# Antibody Fv mutations at the helices and loops of a cytoplasmic protein

The binder, an antibody Fv, covered a surface of helices and loops on a target identified as a cytoplasmic protein. This surface combined aromatic and aliphatic side chains, a proline-containing loop, and scattered arginines and lysines. All structures and binding effects described here were computed, not measured in experiments.

Target sequence: MAYATKQQLLDEINKTAKLFIDEFIVLSESQKDSLVEGVDRTPAQMIAYQLGWLNLVKSWDDDELAGKTPELPASGYKWNQLGNLYQQFYKTYQYLSLQALIQAFNQQITIWNDWIQSLNEDTLFIKDSRNWTKPYPESWTVARFIHINSVAPFKSFRAKIRKWKKLNASV

Starting Fv: VH: QVQLVQSGAEVKKPGASVKVSCKASGYTFTSYVIHWVRQAPGQGLEWMGWIRPSSGSTNYAQKVQGRVTMTADTSTSTAYMDLRSLRSDDTAVYYCARGDDPYYDHVWGQGTTVTVSS VL: DIVMTQTPLSLSVTPGQPASISCKSSQSDLVDKWWENFYWYLQKPGQPPQLLIYEISDRASGVPDRFSGSGSGTDFTLKISRVEAEDVGIYYCMQNGLDTATFGQGTKVEIK

Structure prediction before any mutation:
């Protein structure tokens, strides 16, 4: 999706974030770690996945602005090790209650939005404004990295949790 | 209007090499990756690798690793694919394609037929 | 290596009827990450491939709304609600990772 302005991007982030996280409000604590056949993750793991990526992507910019070169996707992980990285995300949040996970997600969205507000339009929408967007095949804008690590997965994982709820009700 | 224009057809013997060119126009050459994709007769598309013209950095498919070199000349806006130690199963149409962010056209060259026969 | 498996490999369709093409990825984390995104291409006879769908379900510029993409996990689908004569060709799914790209083997669509 192409965005004309920073505000349009923020509006889409907030809309899709709310639609995603609200799907979890009706679940019980005992359901958060239940895996159903046909869905590859538990409800808790779906939130942990989002927290992991939101933190990582912001950390790439934090490191660059501090004069460091971030290790992508993360320190100690290569791009062909994403399965291992996701297990680390799940481990990081494994002891949080469902309510604490929802709270952490909403707090991270505030941090995410504050970060985006601090970026000017040229930083967001002009290619090559940041070095961490350059290492491999396409030179993407910062706004594109933000979209694909927030708006897009919030929509796809909303579909995933709704599928989980439907299949869980059939059991 | 974005264009990728490739060099003409080549006929080669096994063991030789071929260098296919891809001249870009209508956009900032150094802002986009160039992919190379080939298609053997009656077969599907096979990705060979990419080059980032701004840095010269590359990544190659495992099946052609060690036999391919991709280069770019920013002064002429031209990408090159050099495939060495040719075999008969390298007979294919070779395409260059501009990689694109985010959601619109991958621009493709017209294709270059390379025939390898003894 | 990621493997993209398309079914069917060949499809004969009466004009005006729907068509559906499936593509299965060997890795489930493809859908979760922007740089391992999922695409559909059409190669019409005698032409280079052209992009139809990116990000699983978004139509490229100028692509008619009779084309729709969907998918989750490892299973992806391209649907053509009403096949027209101009839709003849070979359809490829493709995943694009940070380092590599992989095409499916192709589905030939013909008018019957």
């Amino acid at each position: 999706m192409a965005y004309a302005t920073k505000q349009q991007l923020l509006d889409e982030i907030n809309k899709t974030a709310k639609l995603f996280i609200d799907e979890f409000i009706v679940l019980s604590e005992s359901q958060k770690d239940s895996l159903v056949e046909g869905v590859d993750r538990t409800p808790a793991q779906m939130i942990a996945y989002q927290l992991g990526w939101l933190n990582l992507v912001k950390s790439w910019d934090d490191d660059e602005l501090a004069g460091k070169t971030p290790e992508l996707p993360a320190s100690g992980y290569k791009w062909n090790q994403l399965g291992n990285l996701y297990q680390q995300f799940y481990k990081t949040y494994q002891y949080l209650s469902l309510q604490a996970l929802i709270q952490a997600f909403n707090q991270q969205i505030t941090i995410w939005n504050d970060w985006i507000q601090s970026l000017n339009e040229d930083t967001l929408f002009i290619k090559d404004s940041r070095n961490w967007t350059k290492p491999y095949p396409e030179s993407w804008t910062v706004a594109r990295f933000i979209h694909i690590n927030s708006v897009a997965p919030f929509k796809s994982f909303r579909a995933k949790i709704r599928k989980w709820k439907k299949l869980n009700a059939s059991v | 209007q974005v264009q990728l224009v490739q060099s003409g057809a080549e006929v080669k013997k096994p063991g030789a090499s071929v260098k296919v060119s891809c001249k870009a126009s209508g956009y900032t050459f150094t802002s986009y990756v160039i992919h190379w994709v080939r298609q053997a007769p009656g077969q599907g598309l096979e990705w060979m690798g990419w080059i980032r013209p701004s840095s010269g950095s590359t990544n190659y498919a495992q099946k052609v690793q060690g036999r391919v070199t991709m280069t770019a000349d920013t002064s002429t806006s031209t990408a090159y694919m050099d495939l060495r130690s040719l075999r008969s199963d390298d007979t294919a149409v070779y395409y260059c394609a501009r990689g694109d962010d985010p959601y619109y056209d991958h621009v493709w060259g017209q294709g270059t037929t390379v025939t390898v026969s003894s | 290596d990621i493997v993209m498996t398309q079914t069917p490999l060949s499809l004969s369709v009466t004009p005006g009827q729907p068509a559906s093409i499936s593509c299965k990825s060997s890795q489930s984390d493809l859908v979760d990450k922007w740089w391992e995104n999922f695409y559909w291409y059409l190669q019409k006879p005698g032409q280079p491939p052209q992009l139809l769908i990116y990000e699983i379900s978004d139509r490229a510029s100028g692509v008619p709304d009779r084309f729709s993409g969907s998918g989750s996990g490892t299973d992806f689908t391209l649907k053509i609600s009403r096949v027209e004569a101009e839709d003849v060709g070979i359809y490829y799914c493709m995943q694009n990772g940070l380092d590599t790209a992989t095409f499916g083997q192709g589905t030939k669509v013909e008018i019957k």

Numbering is sequential along each chain. Binder residues are labelled heavy or light, and unlabelled residues belong to the target. Each trial was built on and compared with the current lead, initially the starting Fv.

## The heavy-chain loops and light CDR1

Trial 1 combined heavy S31D, D100S and Y103L. Heavy Ser31 had grazed Lys127 and Ser139, the heavy Asp100 backbone had hydrogen-bonded to Glu138, and heavy Tyr103 had rested against Met1, Ala2 and Arg144. The variant was predicted to bind far worse. It could not be placed reliably on the target, which left the cause unresolved.

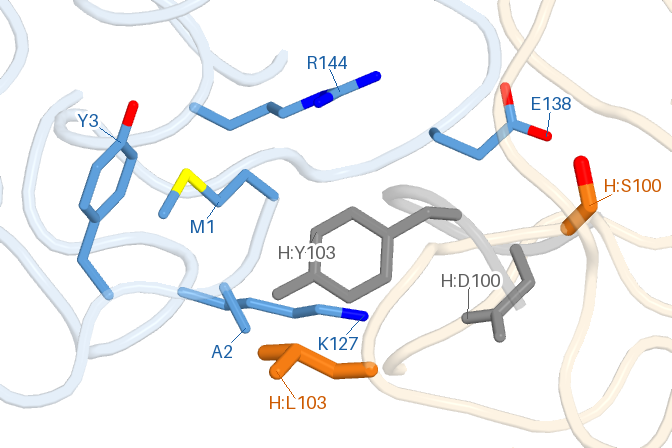
Heavy Y103L and D100S are laid onto the earlier pose near Met1, Ala2, Glu138 and Arg144, with old side chains gray, new ones orange and target residues blue. Here and below, any dashes link polar atoms that lie close in one sampled model; the text goes by what most predictions agree on, which may be fewer bonds.

Trial 2 introduced heavy V33T, heavy R52K and light D32S. Heavy Val33 had contacted Pro137 and Glu138, and heavy Arg52 had contacted Tyr136 and Pro137. Light Asp32 had formed a salt bridge with Arg41 while lying near Asp40. Predicted affinity increased greatly, and this variant became the current lead. Heavy Thr33 hydrogen-bonded to the backbone of Pro137, and heavy Lys52 to that of Lys134 and Tyr136. The light Ser32 backbone bonded to Tyr86, while light Asp29 took over the pairing with Arg41, though it too lay near Asp40. The new hydrogen bonds plausibly helped, but no mutation could be credited individually.

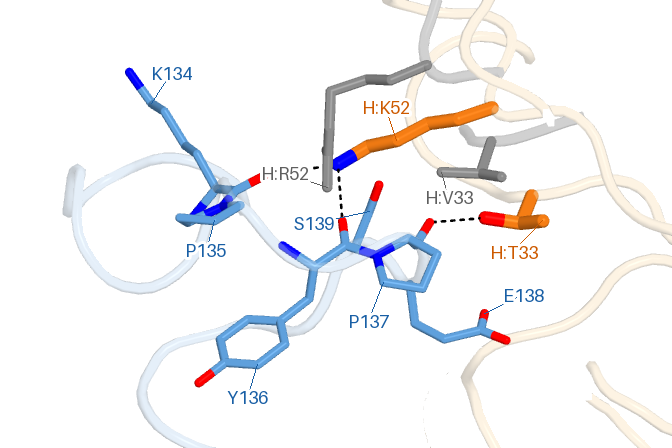
Heavy R52K and V33T are shown beside the target loop from Lys134 to Ser139.

Trial 3 tested heavy P102L with light D29E and V31E. Heavy Pro102 had leaned on Arg144, light Asp29 had formed salt bridges with Arg41 and Lys160, and light Val31 had skimmed Leu82, Gly83 and Tyr86. Predicted affinity was essentially unchanged, and the mutations were not kept. Heavy Leu102 still met Arg144 and also reached Ala143, light Glu29 retained Lys160 but lost Arg41, and light Glu31 stayed peripheral. Small gains and losses may have cancelled.

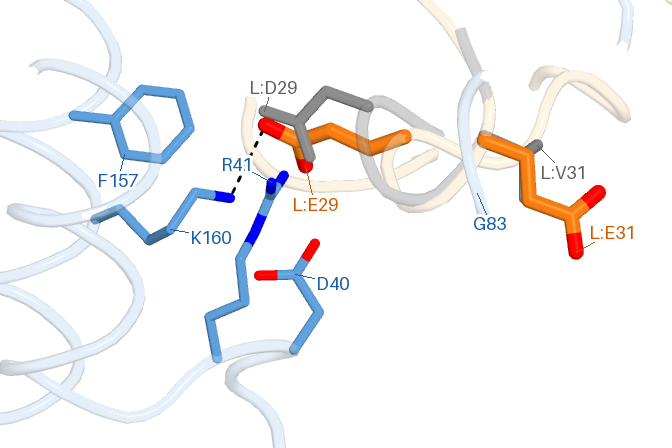
Light D29E and V31E appear with Asp40, Arg41, Gly83, Phe157 and Lys160.

## The aromatic patch and neighbouring charges

Trial 4 comprised heavy D100I, light W34M and light E55M. Heavy Asp100 had paired with Lys127 and hydrogen-bonded along Glu138 to Trp140. Light Trp34 had sat among Trp79, Tyr136, Trp140, Phe145 and Ile148, and light Glu55 had bridged to Arg144 and Lys155. The calculation strongly disfavored the combination. No dependable complex emerged, so the loss of charge pairing and aromatic packing was only a possible explanation.

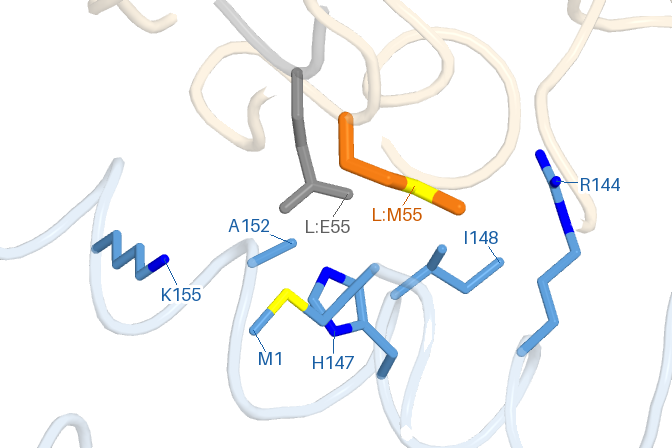
Light E55M is shown with Arg144, His147, Ala152 and Lys155.

In trial 5, the light chain received K33Q, W34L and E55R. Light Lys33 had lain against Trp53 and hydrogen-bonded to Asn149, while light Trp34 and Glu55 had held the aromatic patch and nearby basic residues, respectively. The predicted effect was large and negative. The binder shifted, and although light Gln33 preserved the lysine's contacts, light Leu34 found no lasting partner and light Arg55 only brushed Met1. Leucine was probably too small to span the patch, and arginine poorly matched to Arg144 and Lys155.

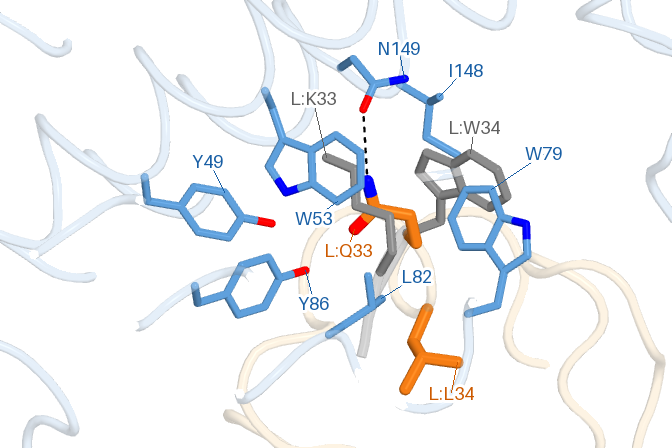
Light K33Q and W34L are drawn among Trp53, Trp79, Ile148 and Asn149.

Trial 6 joined heavy T33N to light D29I and K33Y. Heavy Thr33 had bonded to the Pro137 backbone, light Asp29 to Arg41 and Lys160, and light Lys33 to Asn149. The result was a much poorer predicted binder. Its placement was uncertain, although isoleucine could not have kept the salt bridges and tyrosine may have crowded the space beside Trp53.

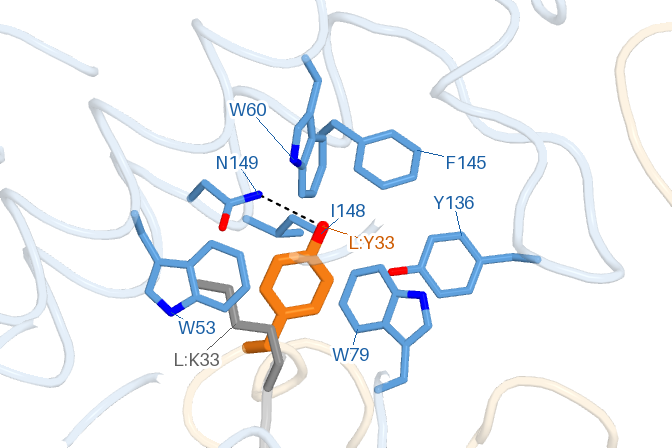
Light K33Y is shown near Trp53, Trp79, Phe145 and Asn149.

## The edges of the site

Trial 7 made heavy Y32A, D100L and Y103F. Heavy Tyr32 and Asp100 had both engaged Lys127, through packing and a salt bridge respectively, and heavy Tyr103 had touched Ala2. Predicted affinity decreased. Heavy Phe103 spread across Met1, Tyr3, Arg144 and His147, but heavy Ala32 and Leu100 made only glancing contact with Glu138. The added packing apparently did not compensate for the lost Lys127 contacts and loop hydrogen bonds.

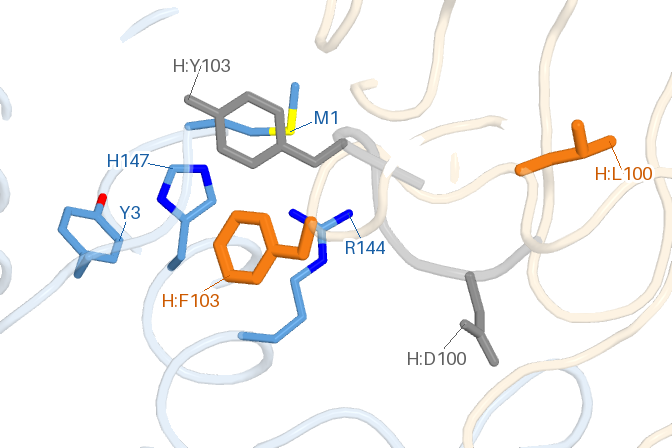
Heavy Y103F and D100L appear with Met1, Tyr3, Arg144 and His147, with the old binder laid onto the new pose.

Trial 8 carried light V31H, E36W and D58W. Light Val31 had been marginal, light Glu36 had contacted Ala152 and Pro153 and hydrogen-bonded to Ser156, and light Asp58 had paired with Lys155. This design was predicted to bind much worse. Light His31 remained marginal, and light Trp58 lay against Met1, His147, Val151 and Lys155. Light Trp36 reached Ile148, while light Trp34 lost both Ile148 and Phe145. The added bulk may thus have displaced existing packing as well as removing polar bonds.

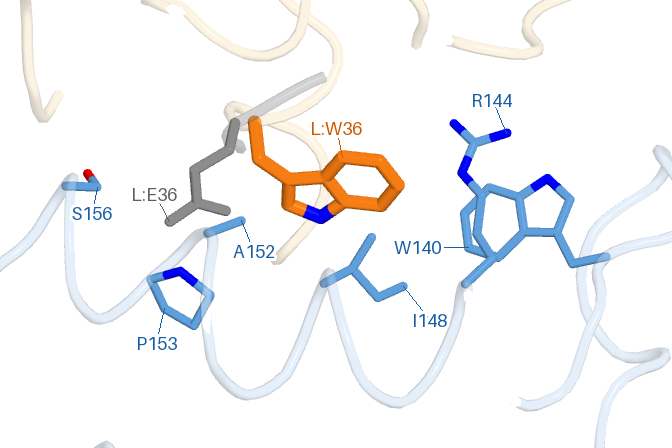
Light E36W is shown with Ile148, Ala152, Pro153 and Ser156.

Trial 9 examined heavy T33L with light I56L and L98F. Heavy Thr33 had hydrogen-bonded to the Pro137 backbone, light Ile56 had scarcely reached Ser156, and light Leu98 had contacted Trp79 and Tyr136. The predicted effect was about neutral, so the current lead stood. Heavy Leu33 rested on Pro137 and Glu138, light Leu56 had no consistent contact, and light Phe98 added Pro137, which heavy Lys52 lost. Nonpolar contact around the proline seemed able to replace the hydrogen bond without improving on it.

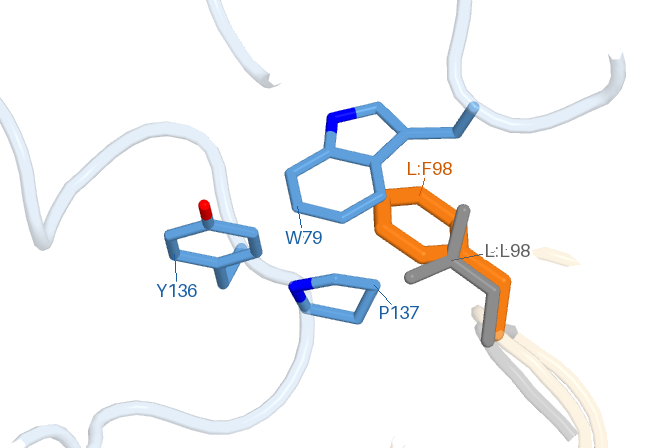
Light L98F is drawn beside Trp79, Tyr136 and Pro137.

## Along light CDR1

Trial 10 applied light L30D, V31T and W34A. Light Leu30 had lain against Asp40 and Arg41, light Val31 loosely near Gly83, and light Trp34 in the aromatic patch. Predicted affinity fell sharply. Light Asp30 gained a salt bridge to Arg41 but sat near the like-charged Asp40, and light Thr31 contacted Gly83. Light Ala34 made no stable contact, so the vacated patch was a likely contributor.

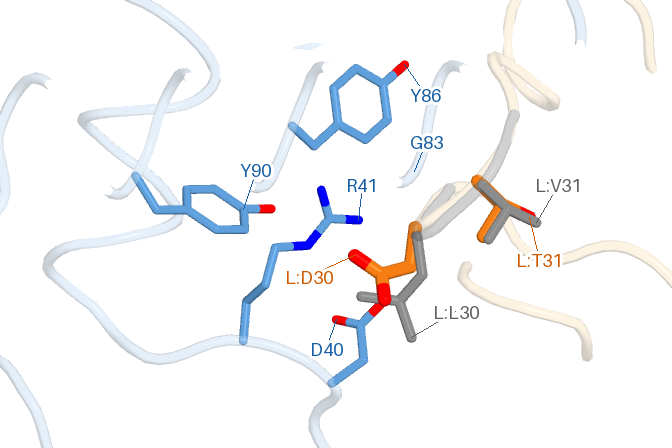
Light L30D and V31T are shown with Asp40, Arg41, Gly83 and Tyr86.

Trial 11 consisted of light S32N, K33S and D99E. The light Ser32 backbone had bonded to Tyr86, light Lys33 had engaged Trp53 and Asn149, and light Asp99 had grazed Pro137. The set was heavily disfavored by the calculation. Light Asn32 and Ser33 only skimmed the Leu82 region, light Glu99 hardly reached Asn80, and light Trp34 now contacted Trp53. Serine probably lacked the reach that lysine and glutamine had shown at light position 33, allowing the loop to resettle.

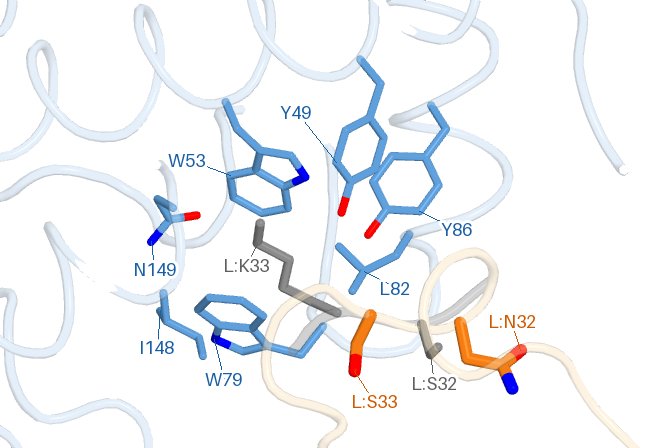
Light K33S and S32N appear near Trp53, Leu82, Tyr86 and Asn149.

## Heavy CDR3 and light CDR1

Trial 12 brought together heavy G99E, heavy Y103G and light N37L. Heavy Gly99 had just reached Glu138, heavy Tyr103 had rested on Ala2, and light Asn37 had hydrogen-bonded to Arg144. The variant was a better predicted binder and became the current lead. Heavy Glu99 hydrogen-bonded to Ser139, which also gained a backbone bond with heavy Ser31 and contact with heavy Tyr32. Light Leu37 settled against Trp140 and Ile148, while heavy Gly103 kept only faint contact with Ala2. Closer engagement of Ser139 and fuller hydrophobic coverage may both have helped, but their contributions were not separated.

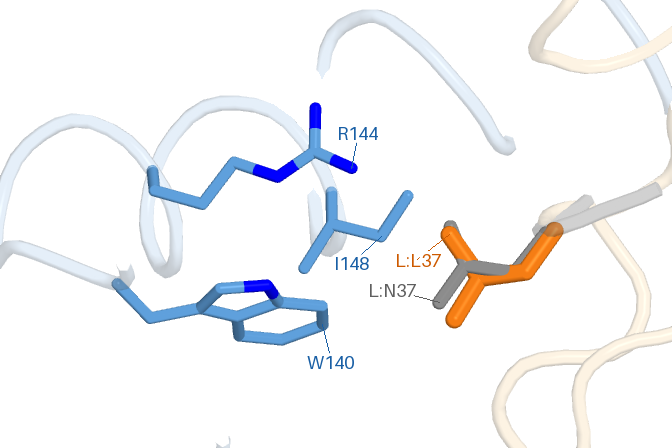
Light N37L is shown with Trp140, Arg144 and Ile148.

Trial 13 added heavy G103L, light D29K and light W34L. Heavy Gly103 had brushed Ala2, light Asp29 had paired with Arg41 and Lys160, and light Trp34 had covered the aromatic patch. A large decrease in predicted affinity followed. Heavy Leu103 contacted Ala2, but light Lys29 only grazed Tyr86 and light Leu34 again lacked a steady partner. Charge reversal beside basic residues and loss of the indole ring were both plausible causes.

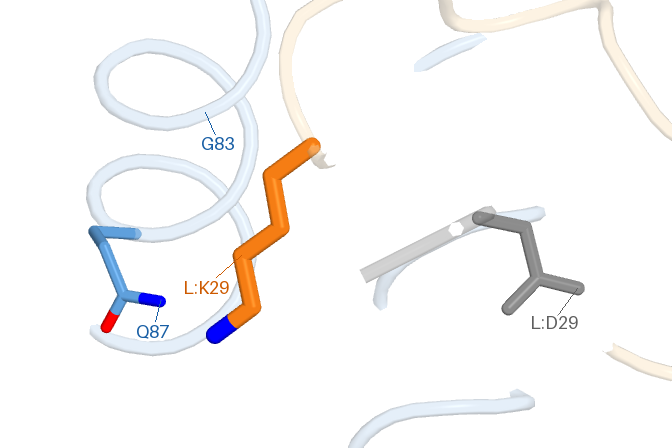
Light D29K appears with Gly83 and Gln87, with the old binder laid onto the new pose.

Trial 14 combined heavy E99L, heavy P102L and light E36D. Heavy Glu99 had bonded to Ser139, heavy Pro102 had contacted Arg144, and light Glu36 had engaged Ala152, Pro153 and Ser156. The predicted effect was negative. Heavy Leu99 lost Ser139, heavy Leu102 kept Arg144, and light Asp36 kept Ala152 and Ser156 but lost Pro153. Because heavy P102L had appeared in a neutral combination in trial 3, the other mutations seemed the likelier causes.

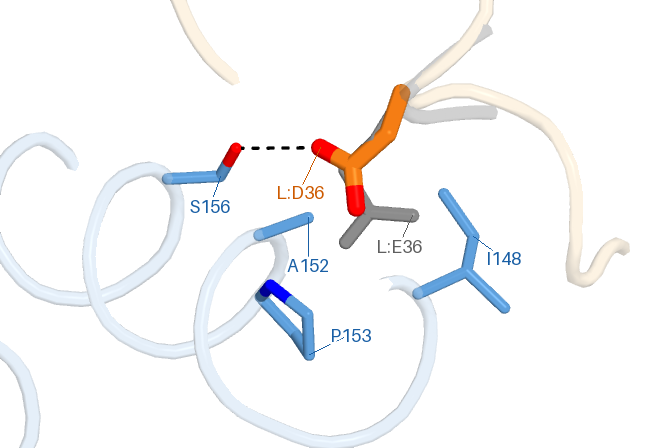
Light E36D is drawn with Ile148, Ala152, Pro153 and Ser156.

## The whole interface

The best design came from trial 12 and was predicted to bind far better than the starting Fv. It carried heavy V33T, R52K, G99E and Y103G, with light D32S and N37L.

Final Fv: VH: QVQLVQSGAEVKKPGASVKVSCKASGYTFTSYTIHWVRQAPGQGLEWMGWIKPSSGSTNYAQKVQGRVTMTADTSTSTAYMDLRSLRSDDTAVYYCAREDDPGYDHVWGQGTTVTVSS VL: DIVMTQTPLSLSVTPGQPASISCKSSQSDLVSKWWELFYWYLQKPGQPPQLLIYEISDRASGVPDRFSGSGSGTDFTLKISRVEAEDVGIYYCMQNGLDTATFGQGTKVEIK

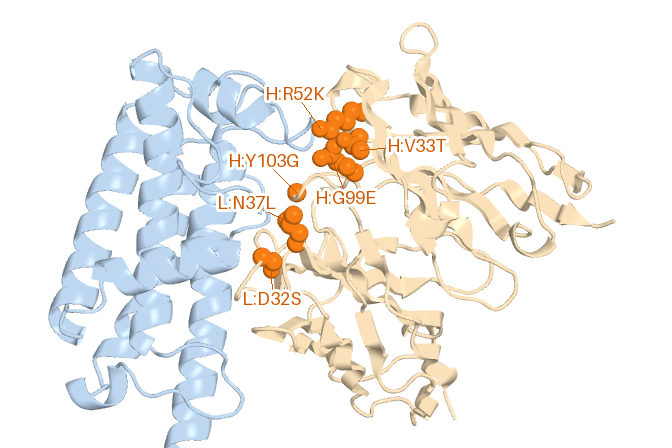
The final complex is shown with the target pale blue, the binder pale orange and the side chains that differ from the start as orange spheres.

The predictions favored a large aromatic residue at light position 34, covering Trp79, Tyr136, Trp140, Phe145 and Ile148. Every variant lacking this tryptophan was predicted to bind far worse, although it was never replaced alone. Nearby, they favored a long side chain with a polar tip at light 33, reaching Trp53 and Asn149, and an aliphatic one at light 37.

Around this patch, the favored pattern was acidic residues at light 29, 55 and 58, facing Arg41, Lys160, Arg144 and Lys155, with glutamate at light 36 bonding to Ser156 and serine at light 32 beside Tyr86. The loop from Pro135 to Ser139 suited hydrogen-bonding partners such as heavy Lys52 and Glu99, whereas heavy 33, heavy 102 and light 98 tolerated larger nonpolar residues. The calculation disfavored combinations that shrank light Trp34, removed or reversed the salt-bridging acids, or put a bulky ring at light 36. Those replacing heavy Asp100 were also disfavored, although that residue was not among the main contacts of the final model.